# A nanobody against a nucleotidyltransferase domain-containing protein

Target, a nucleotidyltransferase domain-containing protein from the Terrabacteria group: MSATDDILDEVVRRIADQVHPRRVILFGSAARGQQHRDSDFDLLVVMPDGTHRRRTAQYLYAHLGSDRPPVDLVVATETDIELHGDTPGYIYRAALREGKELHAA

Starting nanobody: EVQLVESGGGLVQAGGSLRLSCVASGIDDGIYDMAWYRQPPGNERDWVATIQGRVTMYADSVKGRFTVSRDNAKNTLYLQMNSLEPEDTATYYCWDKDSEIWGQGTLVTVSS

Here is the predicted structure of the unmutated complex.
């Protein structure tokens, strides 16, 4: 268990409680161990099909509170991952190849 | 009806800079997940840069030189292009991921 997992434990718990995702994946510089002190944590939140991706992200930004590290959220559906998980031009490929799964339901 | 209109293209010397704009209309919730592609003369359309949520990604050929950004208040996607090379010559298109609609394109010509 890494220090990054500990830092994000509360954020991930809140995401899980509020929107019940299938997966939460840390990606970007933090997943590679390269974050700067002021860098945001990049999180891919995989939701069931039928989820409105943008409204879910907006809801989470409004309801995760201010007592947390800064995060950048990308919300996807399971079908998004199935269709575009390996498509250049989507962040899903990088997240799936280099990311660290912080939650799985 | 979704419409995307690119602008800001033109002729520029190698090493120069341009800023492209893509103004969107007809998107119910405004712009969000969008991308830039380019089509060099006589070639296929290639991916350039993507913004999904607040996360950006770039093709290897443009990393460090191009920056994609979004201004939701203006429903406008931008591409800042610095250190332009003749190989960057292309028609540039914006693309909205949710509607899968393309813009009409704006031509960028980089002279040596």

Structures and binding effects here are computational predictions, not experimental measurements. Numbering runs sequentially along each chain, without an antibody scheme.

The target site includes a helix carrying Arg53, Arg54 and Arg55, a patch around Phe27, Asp72 and Val74, and the stretch from Pro88 to Tyr92. The binder's CDR1 loop meets the arginines, CDR2 spans the patch and the stretch, and CDR3 reaches target Tyr90 and Arg53. Each variant changes the binder and is compared with the parent, the best design so far.

## 1. Thr50Val and Val55Ile

Which way do Thr50Val and Val55Ile shift predicted affinity?

Result: Upward; affinity likely rises.

In CDR2, Val50 gives up threonine's hydrogen bond to the target Gly89 backbone but still packs there. The larger Ile55 keeps target Phe27, Val74 and Ile91 and adds Asp42 and Asp72. Better nonpolar packing may outweigh the lost bond, though neither change is isolated. This variant becomes the parent.

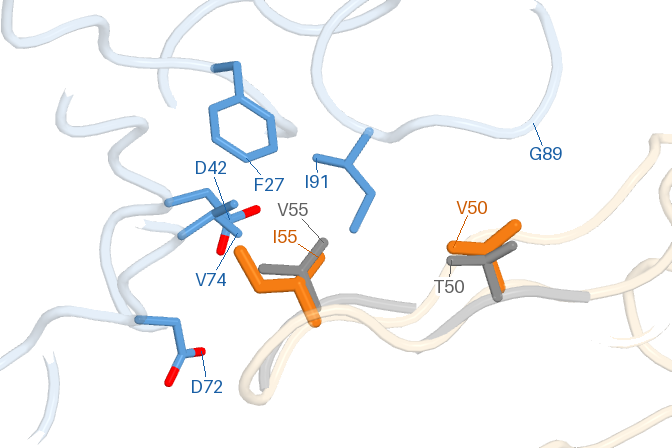
Val55Ile and Thr50Val near target Phe27, Val74, Gly89 and Ile91, with old side chains gray, new ones orange and target residues blue. Here and below, any dashes link polar atoms that lie close in one sampled model; the text follows the consensus of the predictions, so the two can differ.

## 2. Asp29Glu and Asp33Gln

Could Asp29Glu and Asp33Gln cost the binder some of its modelled grip?

Result: Yes, the predicted grip loosens sharply.

In the parent's CDR1, Asp29 makes a backbone hydrogen bond with target Arg54, and Asp33 a salt bridge with target Arg53. Glutamate keeps the charge but is longer, while glutamine is neutral. The variant cannot be placed reliably, so its contacts are unknown.

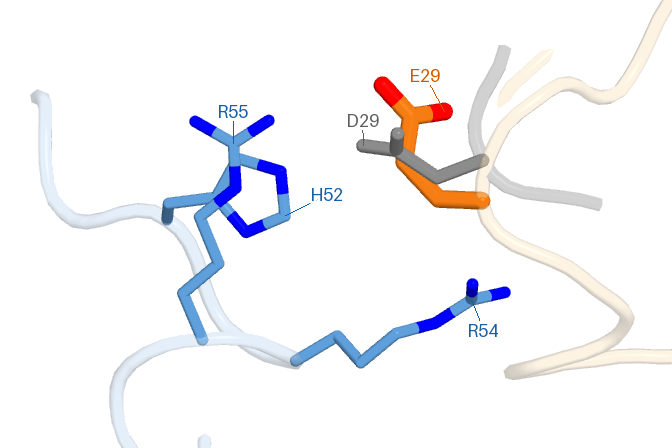
Asp29Glu near target His52, Arg54 and Arg55, laid onto the parent's pose.

## 3. Tyr32Arg and Gly53Asp

True or false: Tyr32Arg with Gly53Asp is predicted to strengthen binding.

Result: False; predicted binding gets much weaker.

Binder Tyr32 packs against target Arg54, and binder Gly53 only grazes target Leu73. No dependable pose emerges. An arginine may be repelled by the positive helix, and aspartate may restrict a loop that glycine left flexible.

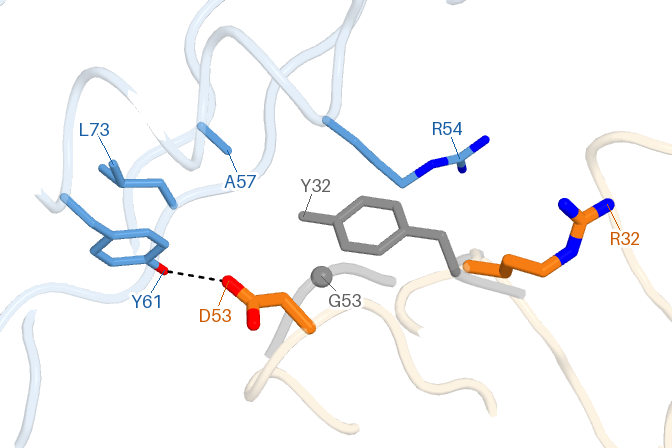
Gly53Asp and Tyr32Arg near target Arg54, Tyr61 and Leu73.

## 4. Val50Ile and Arg54Gln

Would Val50Ile and Arg54Gln be expected to raise or lower binding?

Result: Lower it, most likely by a lot.

Ile50 still meets target Gly89. The binder's Gln54 keeps arginine's packing on target Tyr61 and Asp72 but loses its salt bridge to Asp72. Binder Met57 also leaves target Tyr90. A new salt bridge from binder Lys97 to target Asp80 apparently cannot compensate.

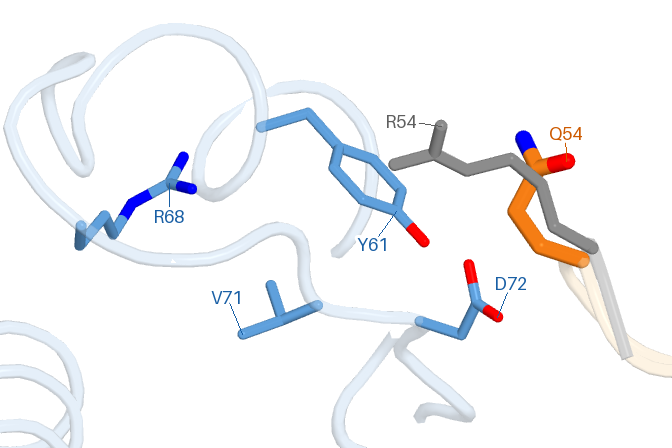
Arg54Gln near target Tyr61 and Asp72.

## 5. Tyr32Gln and Asp33Trp

Predict how Tyr32Gln and Asp33Trp shift affinity.

Result: Downward; affinity likely drops steeply.

The binder loses the ring that lay against target Arg54, and a bulky, neutral side chain replaces the acid paired with target Arg53. Either could matter, but the binding geometry is too uncertain to tell.

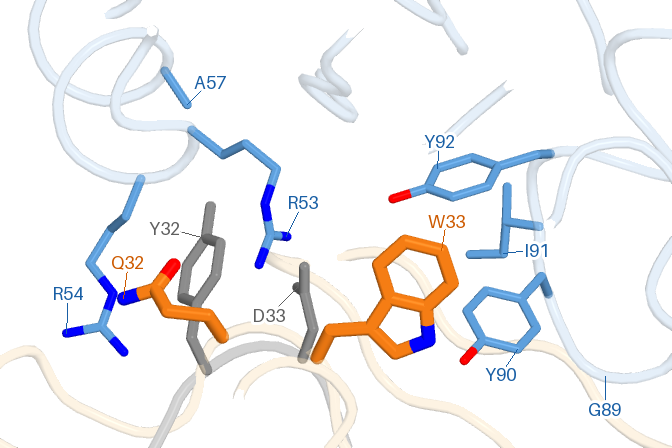
Asp33Trp and Tyr32Gln near target Arg53, Arg54 and Tyr92, laid onto the parent's pose.

## 6. Gln52Val and Ile55Lys

Could Gln52Val and Ile55Lys loosen the predicted hold?

Result: Yes, the modelled hold is far looser.

Binder Gln52 packs on target Ile91 and hydrogen-bonds to its backbone, a bond valine's side chain cannot make. Lysine brings charge where Ile55 met nonpolar target Phe27, Val74 and Ile91. Both are plausible costs, though the model settles on no clear arrangement.

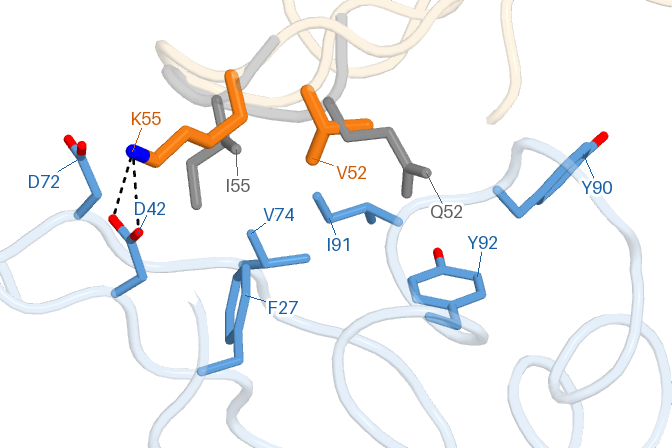
Ile55Lys and Gln52Val near target Phe27, Val74 and Ile91.

## 7. Tyr32Ile and Asp33Gly

True or false: Tyr32Ile with Asp33Gly is expected to improve binding.

Result: False; computed binding falls heavily.

Isoleucine is hydrophobic but lacks tyrosine's flat face for target Arg54, and glycine offers target Arg53 no side chain. CDR1 may lose both support and shape; its placement is unresolved.

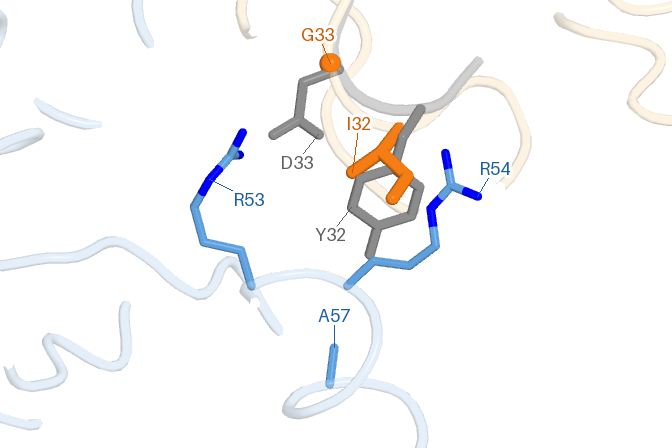
Tyr32Ile and Asp33Gly near target Arg53 and Arg54, laid onto the parent's pose.

## 8. Asp29Tyr and Arg54Trp

Relative to the parent, are Asp29Tyr and Arg54Trp predicted to raise or lower binding?

Result: Lower it, most likely.

Binder Tyr29 spreads over target His52, Arg54, Arg55 and Gln58, hydrogen-bonding with the last two. Binder Trp54 keeps the packing on target Tyr61 and Asp72 and gains a backbone bond with Leu73. However, the Asp72 salt bridge goes, as does binder Ile31's backbone bond with target Arg54. Those losses may outweigh the added contacts.

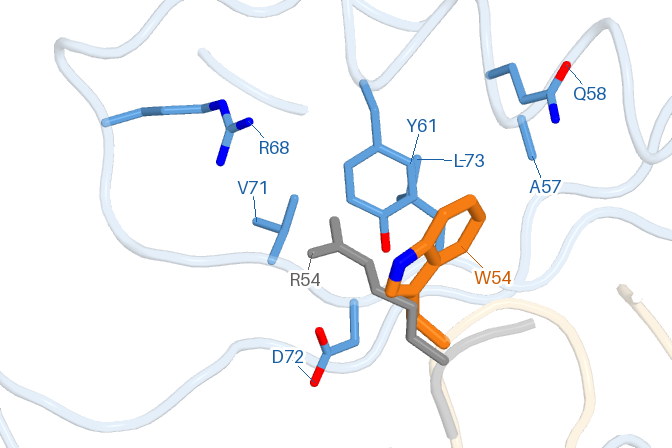
Arg54Trp near target Tyr61, Asp72 and Leu73.

## 9. Tyr32Lys and Asp98His

In which direction do Tyr32Lys and Asp98His move computed affinity?

Result: Downward; a large drop is predicted.

Lysine puts positive charge where tyrosine met target Arg54, while histidine removes the CDR3 acid paired with target Arg53. No trustworthy complex results, but both changes plausibly suit an arginine-rich helix poorly.

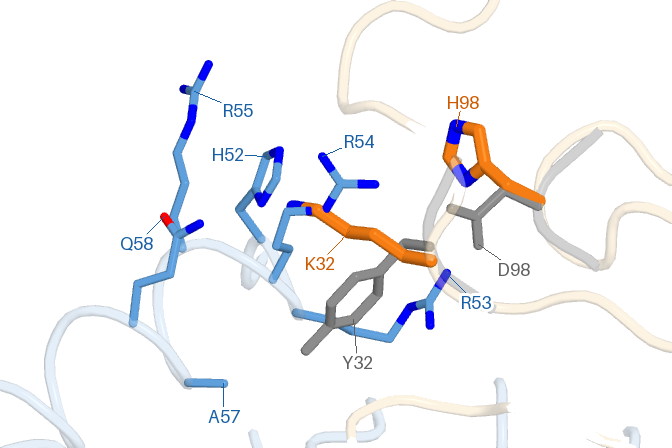
Tyr32Lys and Asp98His near target Arg53, Arg54 and Arg55, laid onto the parent's pose.

## 10. Asp29Phe and Met57Ser

Might Asp29Phe and Met57Ser weaken the modelled grip?

Result: Yes, the expected grip is much weaker.

Binder Met57 in CDR2 covers target Gly89, Tyr90 and Ile91, and serine is probably too short and polar to do so. Phenylalanine meanwhile removes an acid beside the target's arginines. With the pose in doubt, the effects cannot be separated.

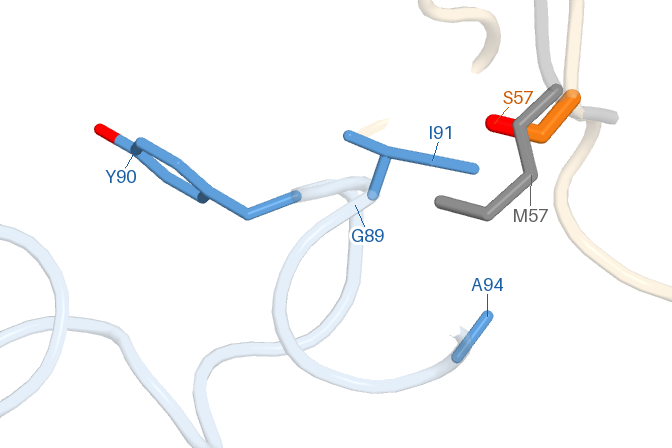
Met57Ser near target Gly89, Tyr90 and Ile91.

## 11. Asp33Val and Arg54Asn

True or false: Asp33Val with Arg54Asn is predicted to tighten binding.

Result: False; modelled binding weakens greatly.

Neutral side chains replace the binder's halves of two salt bridges, those to target Arg53 and Asp72. Poorer charge matching is a reasonable inference, although no credible pose confirms it.

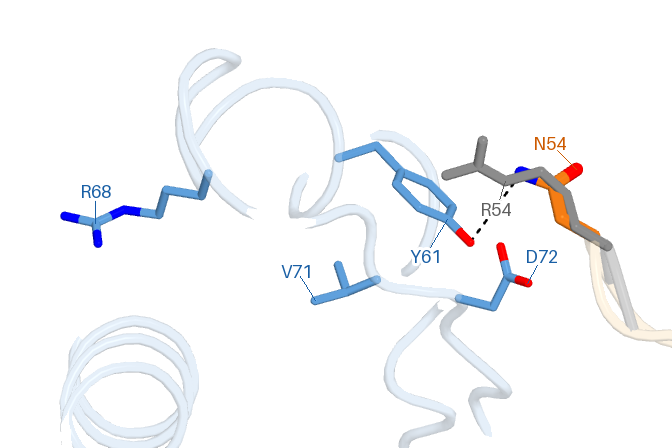
Arg54Asn near target Tyr61 and Asp72.

## 12. Asp29Tyr and Gln52Ile

Are Asp29Tyr and Gln52Ile expected to raise or lower binding?

Result: Lower it, most likely by a wide margin.

Binder Tyr29 found contacts in variant 8, but here the complex is ill defined. Suspicion falls on Ile52, which cannot reproduce glutamine's bond to the target Ile91 backbone.

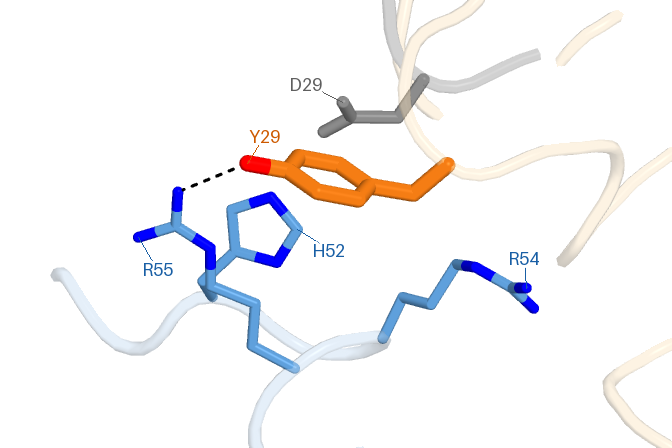
Asp29Tyr near target His52, Arg54 and Arg55.

## 13. Asp33Leu and Gly53Tyr

Predict the effect of Asp33Leu and Gly53Tyr on affinity.

Result: Affinity likely falls a long way.

Leucine cannot pair with target Arg53 as aspartate did, and tyrosine puts a large ring where glycine just brushed target Leu73. Crowding is possible, but the position of the binder remains uncertain.

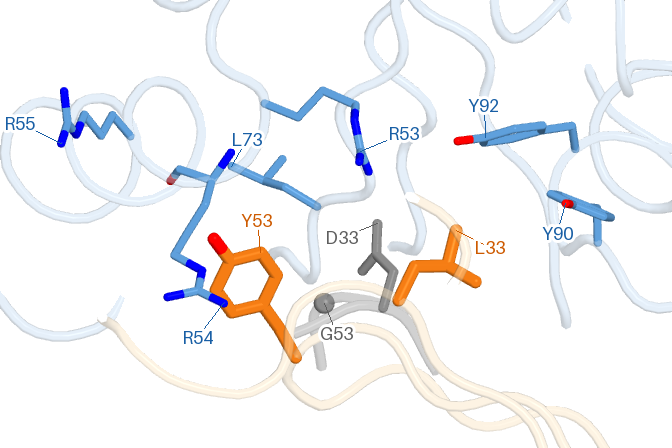
Gly53Tyr and Asp33Leu near target Arg53 and Leu73, laid onto the parent's pose.

## 14. Val50Gln and Arg54Thr

Could Val50Gln and Arg54Thr cost some of the computed grip?

Result: Yes, a great deal, by prediction.

Glutamine is longer and more polar than the valine resting on target Gly89. Threonine lacks arginine's reach toward target Tyr61 and its charge for Asp72. These are inferences, since no convincing fit is found.

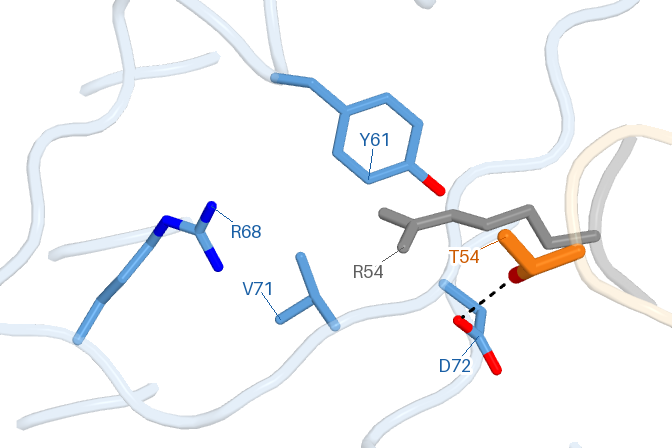
Arg54Thr near target Tyr61 and Asp72.

## 15. Ile55Val and Lys97Asn

True or false: Ile55Val with Lys97Asn is expected to strengthen binding.

Result: True, predicted binding improves.

The restored Val55 loses target Asp72 but keeps Phe27, Asp42, Val74 and Ile91. In CDR3, Asn97 still packs on target Tyr90, without lysine's bond to the Gly89 backbone. Binder Asp33's salt bridge also disappears, so the contacts do not explain the gain. Less positive charge near the target's arginines may help. This variant becomes the parent.

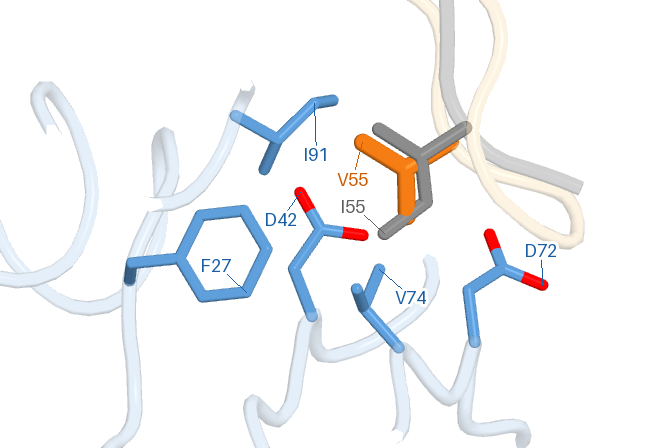
Ile55Val near target Phe27, Asp42, Asp72, Val74 and Ile91.

## 16. Gln52Glu and Thr56Ala

Against this parent, would Gln52Glu and Thr56Ala be predicted to raise or lower binding?

Result: Lower it, most likely severely.

Binder Glu52 trades packing and a hydrogen bond at target Ile91 for a salt bridge with target Arg53, which binder Asp33 also rejoins. Ala56 loses threonine's faint touch on Ile91. Glutamate's charged side chain cannot donate a hydrogen bond, and the bridges seem a poor substitute.

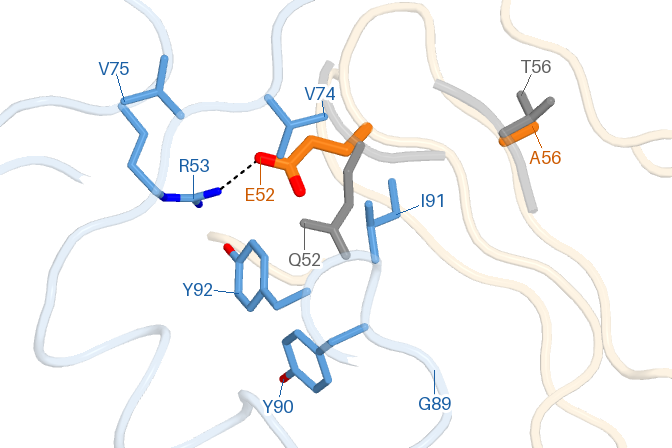
Gln52Glu and Thr56Ala near target Arg53, Ile91 and Tyr92.

## 17. Gln52Ile and Glu100Tyr

Which way does predicted affinity go with Gln52Ile and Glu100Tyr?

Result: Downward; the computed drop is large.

Glu100 in CDR3 has only marginal contact with target His84, so losing glutamine's bond to target Ile91 is the likelier cause. No firm pose is available to check this.

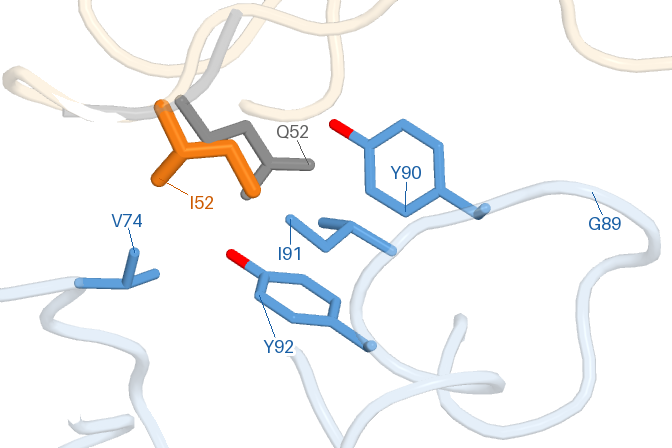
Gln52Ile near target Tyr90, Ile91 and Tyr92.

## 18. Gln52Glu and Asn97Glu

Could Gln52Glu and Asn97Glu loosen the modelled grip?

Result: Yes, the predicted grip slackens drastically.

Acids replace the neutral amides that met target Ile91 and Tyr90, and the binder finds no assured placement. Negative charge apparently is not welcome everywhere on this site.

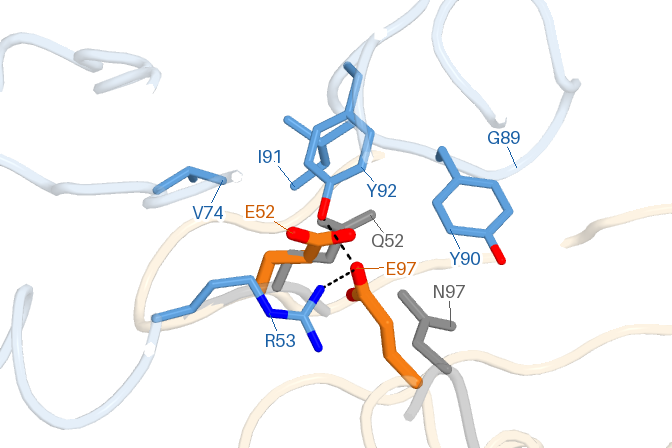
Gln52Glu and Asn97Glu near target Arg53, Tyr90 and Ile91.

## What this target wants

The best design is variant 15: EVQLVESGGGLVQAGGSLRLSCVASGIDDGIYDMAWYRQPPGNERDWVAVIQGRVTMYADSVKGRFTVSRDNAKNTLYLQMNSLEPEDTATYYCWDNDSEIWGQGTLVTVSS

It differs from the start only by Thr50Val and Lys97Asn, and is predicted to bind far better, with a confidently modelled interface.

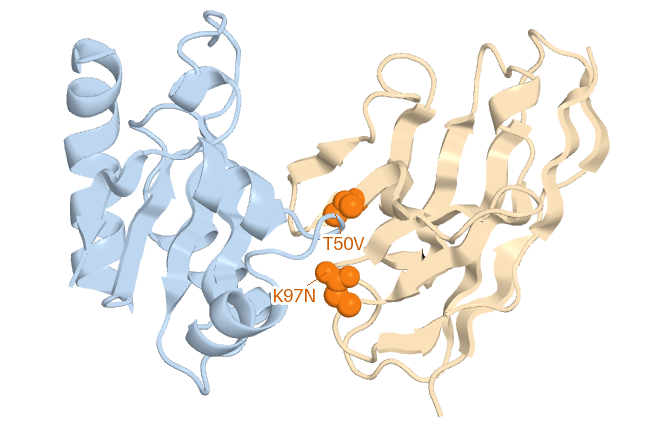
The final complex, target pale blue and binder pale orange, with side chains that differ from the start as orange spheres.

Because changes came in pairs, each preference is an inference. The predictions favor nonpolar binder residues around the target's Phe27, Val74 and Pro88 to Ile91: Trp47, Val50, valine or isoleucine at 55, and Met57. They favor binder Gln52 for bonding to the target Ile91 backbone, Arg54 against target Tyr61 and Asp72, and neutral Asn97 beside target Tyr90.

Facing the target's arginine-rich helix, they favor binder Asp29, Tyr32 and Asp98, along with Asp33, even though its salt bridge comes and goes. They argue against positive charge at binder positions 32 and 55, a side chain at Gly53, and giving up Gln52's hydrogen bond for extra hydrophobicity or a salt bridge.